User: The target is a tail assembly chaperone from unclassified Casjensviridae.

Target sequence: MDTPETFEIPSEPFSFNGKTVQLRGLTLAHIIFIVREHRPALEKLFDKAITGQVEASGFAVAMELAEDFGPVAGRLIACGMGKPELADQMAQLPASAQIVALEIVVRLTLKQEGGLEKADGDRHADVDPGESGNVPASLNQWLYGIRQQVSLLLAYGHREAKSYTLGMVELEAKIVLERLQRQSVGDAALTRLAISSIPNQSVDPKSTKSAAKAFDEILKRSL

Starting minibinder: SEEEEIKKKVEEFLKGVNPELKERLEKIAEKVEKGKKDFSNEEKFLGVISAAFLTRAYGLNKKQLKKAFRIMRKLLKEARKQ

In silico complex, binder last:
Amino acid sequence: MDTPETFEIPSEPFSFNGKTVQLRGLTLAHIIFIVREHRPALEKLFDKAITGQVEASGFAVAMELAEDFGPVAGRLIACGMGKPELADQMAQLPASAQIVALEIVVRLTLKQEGGLEKADGDRHADVDPGESGNVPASLNQWLYGIRQQVSLLLAYGHREAKSYTLGMVELEAKIVLERLQRQSVGDAALTRLAISSIPNQSVDPKSTKSAAKAFDEILKRSL
Amino acid sequence: SEEEEIKKKVEEFLKGVNPELKERLEKIAEKVEKGKKDFSNEEKFLGVISAAFLTRAYGLNKKQLKKAFRIMRKLLKEARKQ
């Protein structure tokens, strides 16, 4: 068990009309809850906007969603407050207040702990903390990937993984996978040494050479 | 003029928006204006969300939204230089 002490959920203050509340990033449970209530709108948003350009697909989706997007934004903000019952009230905020609150919630939901949040270089424009090299083709695929990561974390000692934000899930799952990869490389190296120490091994030489090449490629990427 | 009316609506939309969000909106608006396709997932969500709020609050159509994002980039660029 090597869970660090930093499983705290990041929060930021949001102020409106003299009142201040803390906004937190969303968990998988929050996203599932919102999807169950707003699936058609979220599927349109995800499938068309994410798979297309902002101008081409995004504006068409935005126009189709304009009447219904207030309730979705309200639910997202209310979940970020930890008070999902306030969704209708959050939906009535002025547009500028809603976008400020929503940006905080979305950023905290996707932000990976570890201090890198906002490197000002151009490099991160193509690599989002929530994008590990595969772009999901649909909302369902995206949700399934997150569920797989939570399941991984639960299996490897992260008992609070269901309470992690999506960015925390991604970061911690990456750490677990890197550790497992190092462990697997070590096991492969020991296995190769053990096989090479058995003089009468009945193994096809070409199959062995192909396997050794594959292992060497894995080792180069791991080290 | 239509452009001046859109400008007033964009100025109202940006009222109260913090500097960090303004910087991100400037980048998105620049990509939209230049027809770029290299949006991150976060940029796509924020761009679509901004368009949805502008449409809901001010009744902008697709052509007007493109003008609004162009105007938004110009306003934010000028404000950053001050």
């Amino acid at each position: 068990m090597d869970t660090p002490e930093t499983f705290e959920i990041p929060s930021e203050p949001f102020s409106f009309n003299g009142k201040t509340v803390q906004l937190r990033g969303l968990t998988l449970a929050h996203i599932i809850f919102i999807v169950r209530e707003h699936r058609p709108a979220l599927e349109k948003l995800f499938d068309k906007a994410i798979t297309g350009q902002v101008e081409a697909s995004g504006f068409a989706v935005a126009m189709e969603l304009a009447e219904d997007f207030g309730p979705v934004a309200g639910r997202l903000i209310a979940c970020g407050m930890g008070k999902p019952e306030l969704a209708d009230q959050m939906a009535q905020l002025p547009a500028s207040a809603q976008i400020v609150a929503l940006e905080i919630v979305v950023r905290l939901t996707l932000k990976q702990e570890g201090g890198l949040e906002k490197a000002d270089g151009d490099r991160h424009a193509d690599v989002d903390p929530g994008e590990s090299g595969n772009v999901p083709a649909s909302l369902n695929q995206w949700l399934y990937g997150i569920r797989q990561q939570v399941s991984l974390l639960l299996a490897y000692g992260h008992r609070e993984a269901k309470s992690y934000t999506l960015g925390m899930v991604e970061l911690e799952a990456k750490i677990v996978l890197e550790r497992l990869q190092r462990q697997s490389v070590g096991d492969a190296a020991l296995t190769r040494l053990a096989i090479s120490s058995i003089p009468n091994q009945s193994v096809d030489p070409k199959s062995t050479k192909s396997a050794a090449k594959a292992f060497d490629e894995i080792l180069k990427r791991s080290l | 003029s239509e452009e001046e009316e859109i400008k007033k609506k964009v100025e109202e939309f940006l009222k109260g928006v913090n500097p960090e969000l303004k910087e991100r909106l400037e980048k998105i608006a620049e990509k939209v204006e230049k027809g770029k396709k290299d949006f991150s997932n976060e940029e796509k969500f924020l761009g679509v969300i901004s368009a949805a709020f502008l449409t809901r609050a001010y009744g902008l159509n697709k052509k007007q939204l493109k003008k609004a994002f162009r105007i938004m980039r110009k306003l934010l660029k000028e404000a950053r230089k001050q």

Expert: All structures and binding changes described here are computed predictions, with no measurement to confirm them.

User: What does F69W do to the binder?

Expert: The binder's F69, in helix 4, rests against target F59. The mutant ranks lower than the starting design, which remains the current lead. It cannot be placed reliably on the target, so its contacts are unknown; tryptophan may simply be too bulky here.

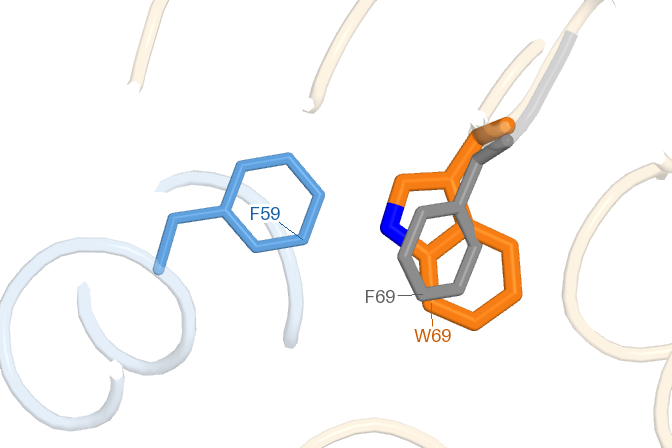
F69W overlaid on the earlier design's pose near target F59, with the old side chain gray, the new one orange and target residues blue. The close-ups each come from a single predicted structure, whose polar contacts are dashed; the text counts only contacts that most of the models share.

User: What about L65M, in the same helix?

Expert: L65 also lies against target F59. The replacement is predicted to be tolerated, without displacing the current lead. Methionine keeps that contact, apparently an adequate hydrophobic substitute, while binder K62 shifts from target F59 to M63.

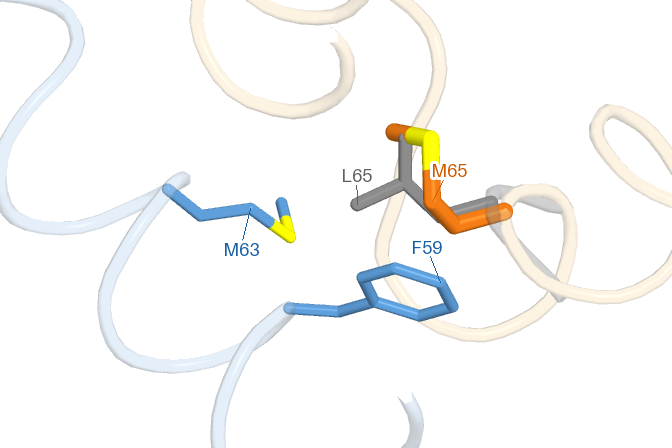
L65M with target F59 and M63.

User: And K62V?

Expert: K62 is another helix 4 residue touching target F59. Predicted affinity is about the same, so lysine stays. Valine meets both F59 and M63 on the target, but the added contact brings no evident benefit.

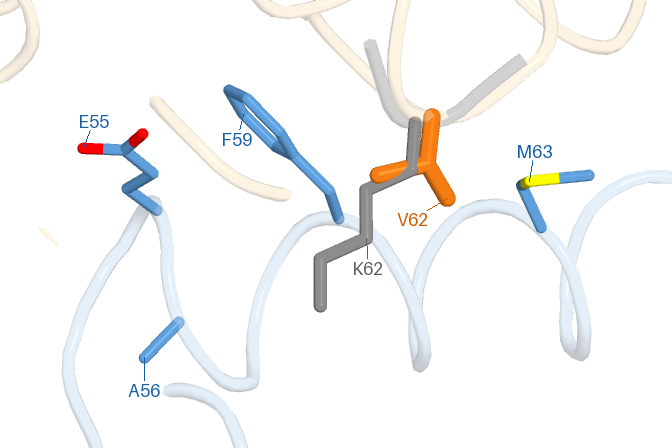
K62V beside target E55, A56, F59 and M63.

User: How does K27N fare?

Expert: K27, in helix 2, has no consistent contact with the target. This mutant ranks level with the current lead and is set aside. Asparagine finds no lasting partner either, which probably explains the indifference.

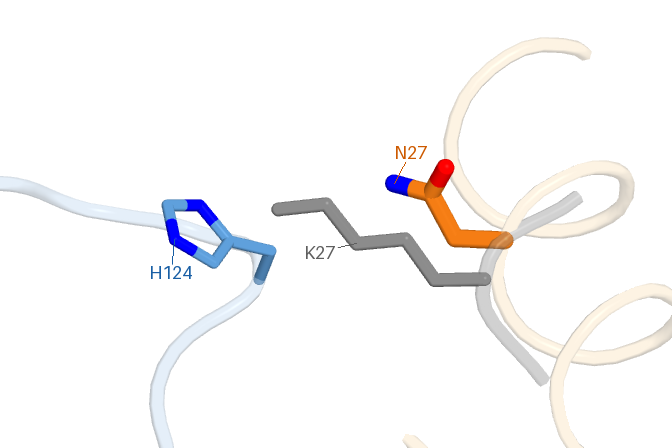
K27N with target H124.

User: What happens with I49F?

Expert: I49, in helix 3, sits against target F69 and L102. Predicted affinity increases greatly, and this mutant becomes the current lead. Phenylalanine keeps both partners and also reaches target L45 and V106, suggesting that the larger ring fills a hydrophobic pocket that isoleucine leaves partly empty. Elsewhere, binder V32 gains target F59 and binder E42 gains target R107, while binder K62 loses target F59.

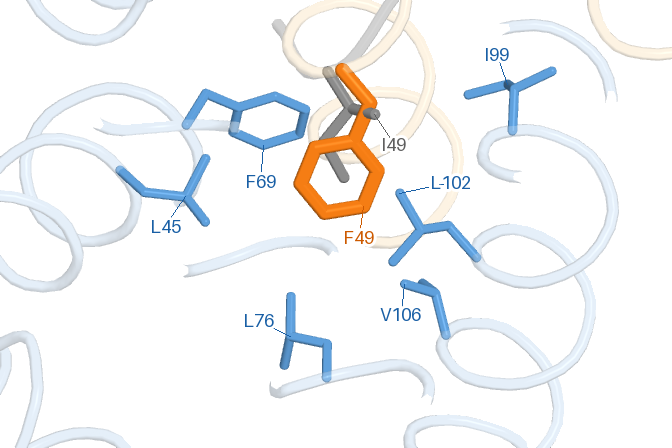
I49F among target L45, F69, L76, I99, L102 and V106.

User: What does F69G do in the binder?

Expert: It removes the helix 4 ring that leans on target F59. The replacement is predicted to be damaging and is dropped. Glycine makes no steady contact with the target, and its flexibility may also weaken the helix. Together with F69W, this suggests that phenylalanine is a good size for the site.

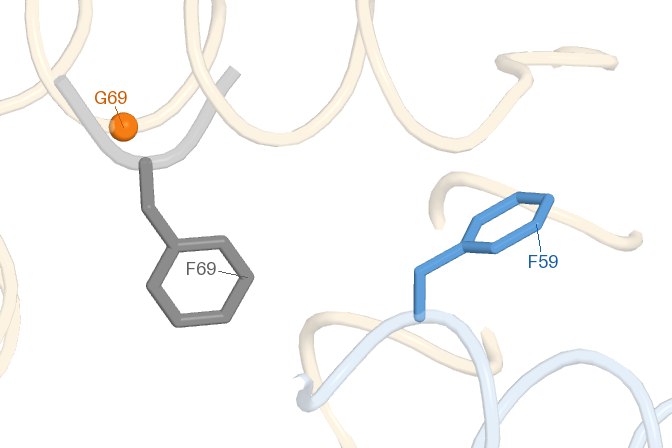
Binder F69G with target F59.

User: And E42D?

Expert: E42, in helix 3, lies along target V106 and R107. Predicted affinity decreases, so glutamate stays. Aspartate only grazes target V106 and L110, although binder L46 and K62 pick up target I99 and M63, respectively. Since the charge is unchanged, poorer packing by the shorter polar side chain is the likely cause.

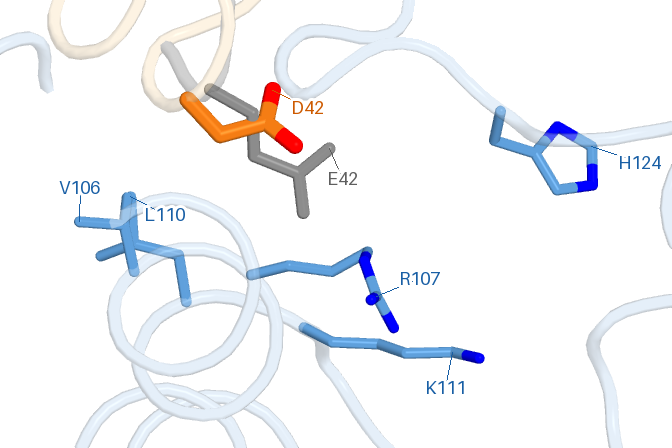
E42D near target V106, R107 and L110.

User: What about N18L?

Expert: N18, in a binder loop, just brushes target V100. The mutant ranks far lower and is not kept. No dependable bound arrangement emerges, so contacts cannot explain the drop. Asparagine often stabilizes turns and helix starts, a role leucine might fail to fill.

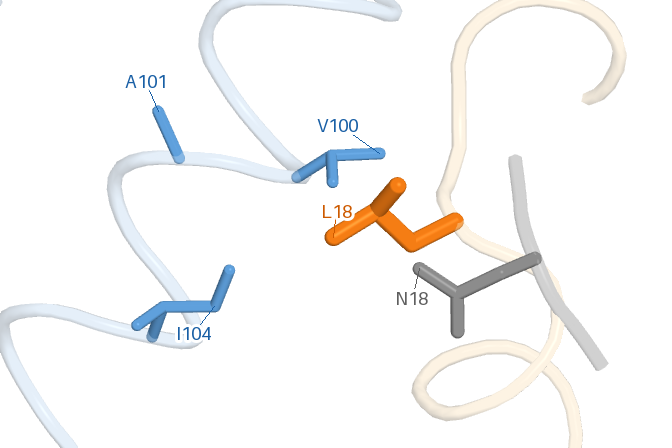
N18L overlaid on the earlier design's pose, near target V100, A101 and I104.

User: How does R24W compare?

Expert: R24, in helix 2, forms a salt bridge with target E103 while lying near the like-charged target R107. Tryptophan is predicted to be severely damaging, and arginine stays. The mutant's placement is too uncertain to assign contacts. A bulky neutral ring cannot form the salt bridge, which plausibly outweighs any relief from repulsion.

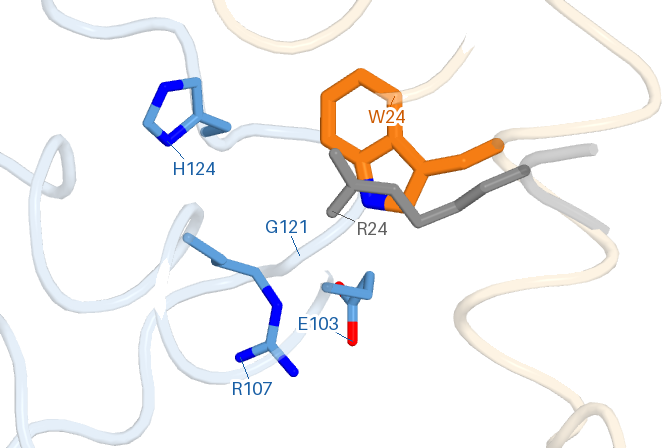
R24W with target E103 and R107.

User: What comes of F53L?

Expert: F53, in helix 3, contacts target F69, A95, Q98, I99 and L102. This mutant ranks far higher and becomes the current lead, carrying I49F with it. Leucine touches only target F69, Q98 and I99, so added contacts do not explain the gain. Binder F49 also uses target F69 and L102, and a smaller neighbor may relieve crowding there.

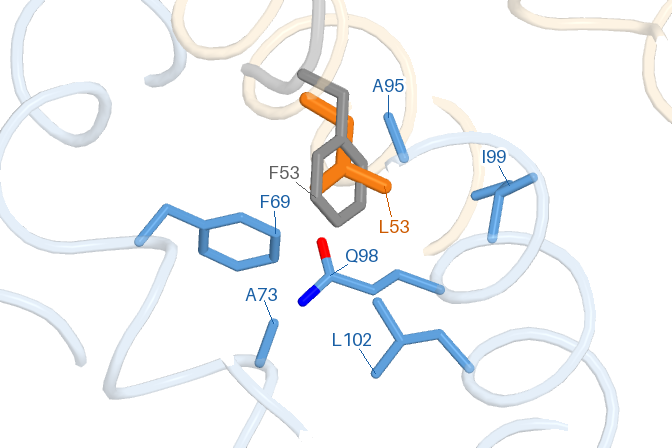
F53L among target F69, A95, Q98, I99 and L102.

User: And N41K?

Expert: N41, early in helix 3, makes glancing contact with target L110. Predicted affinity hardly moves, leaving the current lead in place. Lysine settles against target L110, while binder K37 loses target Q53. The two changes may offset each other, or a charged side chain may gain little from a hydrophobic partner.

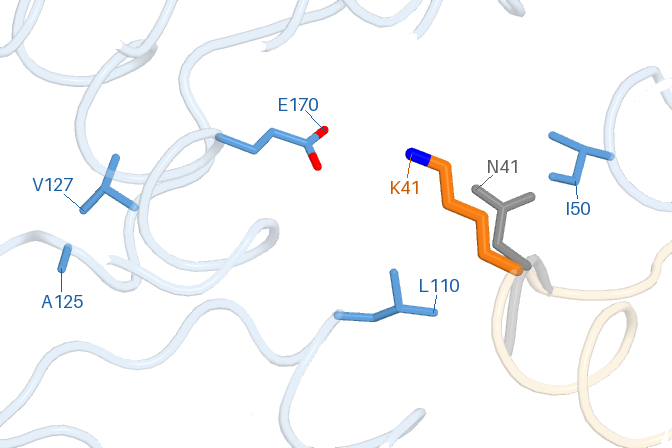
N41K near target I50 and L110.

User: What does E42I do?

Expert: In the current lead, E42 touches target V106 and R107 and sits near the negative target E103. Isoleucine is predicted to be tolerated but is not adopted. It keeps both packing partners, while binder F45 gains target A49 and binder F49 loses target L76. Read alongside E42D, this suggests that packing matters more here than negative charge.

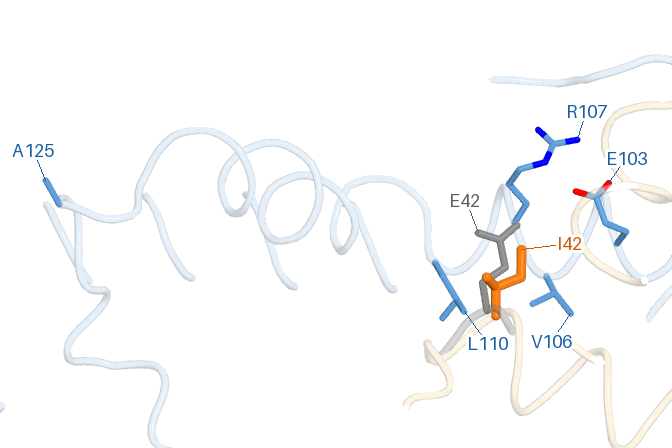
E42I with target E103, V106, R107 and L110.

User: How about F13L?

Expert: F13, in helix 1, rests on target A95 and I99. The ranking is essentially unchanged, and phenylalanine stays. Leucine holds the same partners, so an aromatic ring seems unnecessary. Binder L53 gains target A95, while binder R56 loses a hydrogen bond to the backbone of target E67.

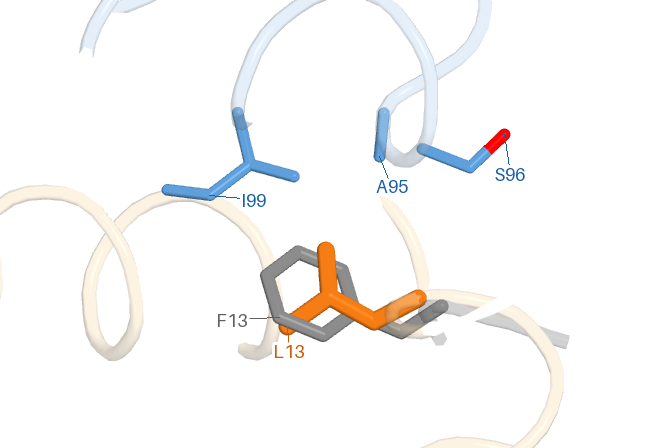
F13L beside target A95, S96 and I99.

User: And R56M?

Expert: R56, in helix 3, hydrogen-bonds to the backbone of target A66 and E67 and lies against A66 and G70. Predicted affinity holds steady, so the current lead stands. Methionine retains only the contact with target G70, implying that those hydrogen bonds contribute little overall, perhaps because water competes for them.

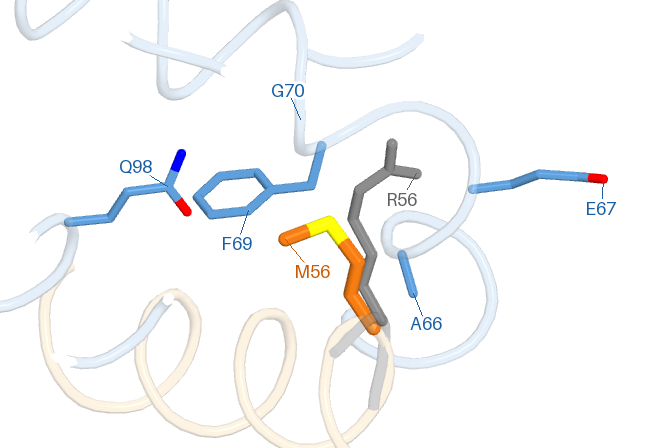
R56M with target A66, E67 and G70.

User: What happens with N41H?

Expert: Binder N41 still only skims target L110. The mutant ranks alongside the current lead and is not carried forward. Histidine contacts target I50 instead, and binder F45 gains target A49, but these contacts appear to add little.

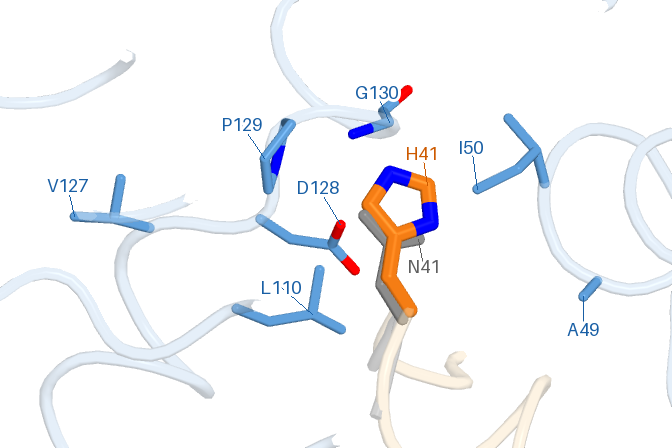
N41H near target A49, I50 and L110.

User: And N41L?

Expert: This replaces the same asparagine, with its faint contact to target L110. Leucine is predicted to be advantageous and joins I49F and F53L in the current lead. It nestles against target L110, while binder K44 gains a hydrogen bond to the backbone of target G52 and binder F45 reaches target F46. Lysine also meets L110 without benefit, so leucine's hydrophobic character, or these neighboring adjustments, probably makes the difference.

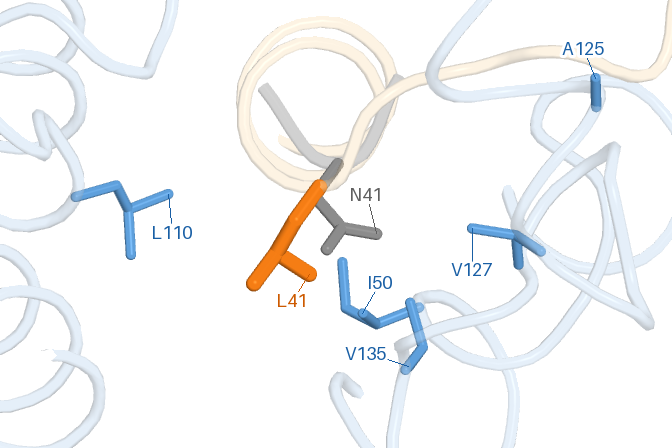
N41L near target I50, L110 and V135.

User: How does K62W fare?

Expert: In the current lead, K62 touches target F59. Predicted affinity stays about the same, and lysine is retained. Tryptophan spreads across target E55, F59 and M63, while binder V32 loses target F59. As with valine, broader contact from this position seems to offer no net gain.

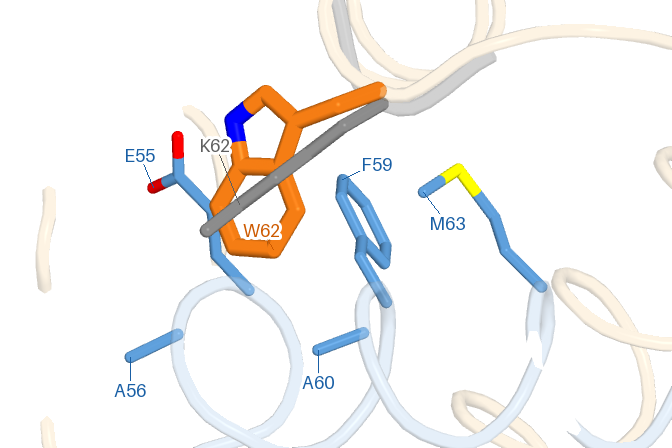
K62W beside target E55, F59 and M63.

User: What about L53V?

Expert: Binder L53 sits against target F69, Q98 and I99. The replacement is predicted to be tolerated, with no advantage, so leucine stays. Valine contacts target F69 and A95, and binder F13 gains target S96. That both aliphatic residues do similarly fits the idea that phenylalanine crowds this site.

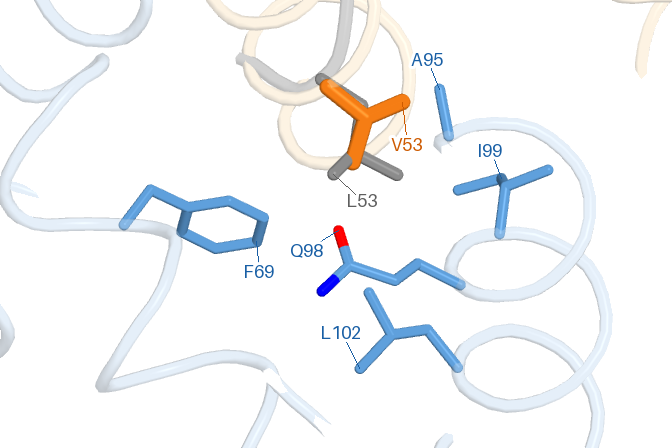
L53V among target F69, A95, Q98 and I99.

User: Which design ranks highest overall?

Expert: The one carrying N41L, I49F and F53L. It ranks far above the start, and its interface is predicted with confidence.

Its sequence: SEEEEIKKKVEEFLKGVNPELKERLEKIAEKVEKGKKDFSLEEKFLGVFSAALLTRAYGLNKKQLKKAFRIMRKLLKEARKQ

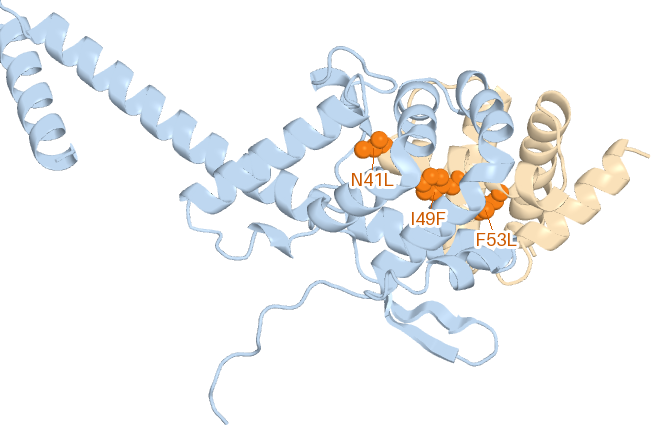
The whole final complex, with the target pale blue, the binder pale orange and the side chains that differ from the start as orange spheres.

User: What does this target want from a binder?

Expert: The predictions favor a hydrophobic face on binder helix 3, with side chains sized to each site. Position 49 prefers phenylalanine, reaching target L45, F69, L76, L102 and V106. Alongside that ring, position 53 prefers a smaller aliphatic residue, leucine or valine. Leucine suits position 41, against target L110, and position 42 accepts glutamate or isoleucine, both of which reach target V106 and R107. Binder K44, F45, V48, A52 and T55 also line the modelled interface, though no mutant tests them.

Around that helix, the predictions favor binder R24 paired with target E103, binder F69 against target F59, and asparagine at loop position 18. Binder positions 13, 27, 56, 62 and 65 tolerate the replacements tried, without gain. The binder residues to avoid, by these predictions, are tryptophan at 24, leucine at 18, aspartate at 42, and glycine or tryptophan at 69.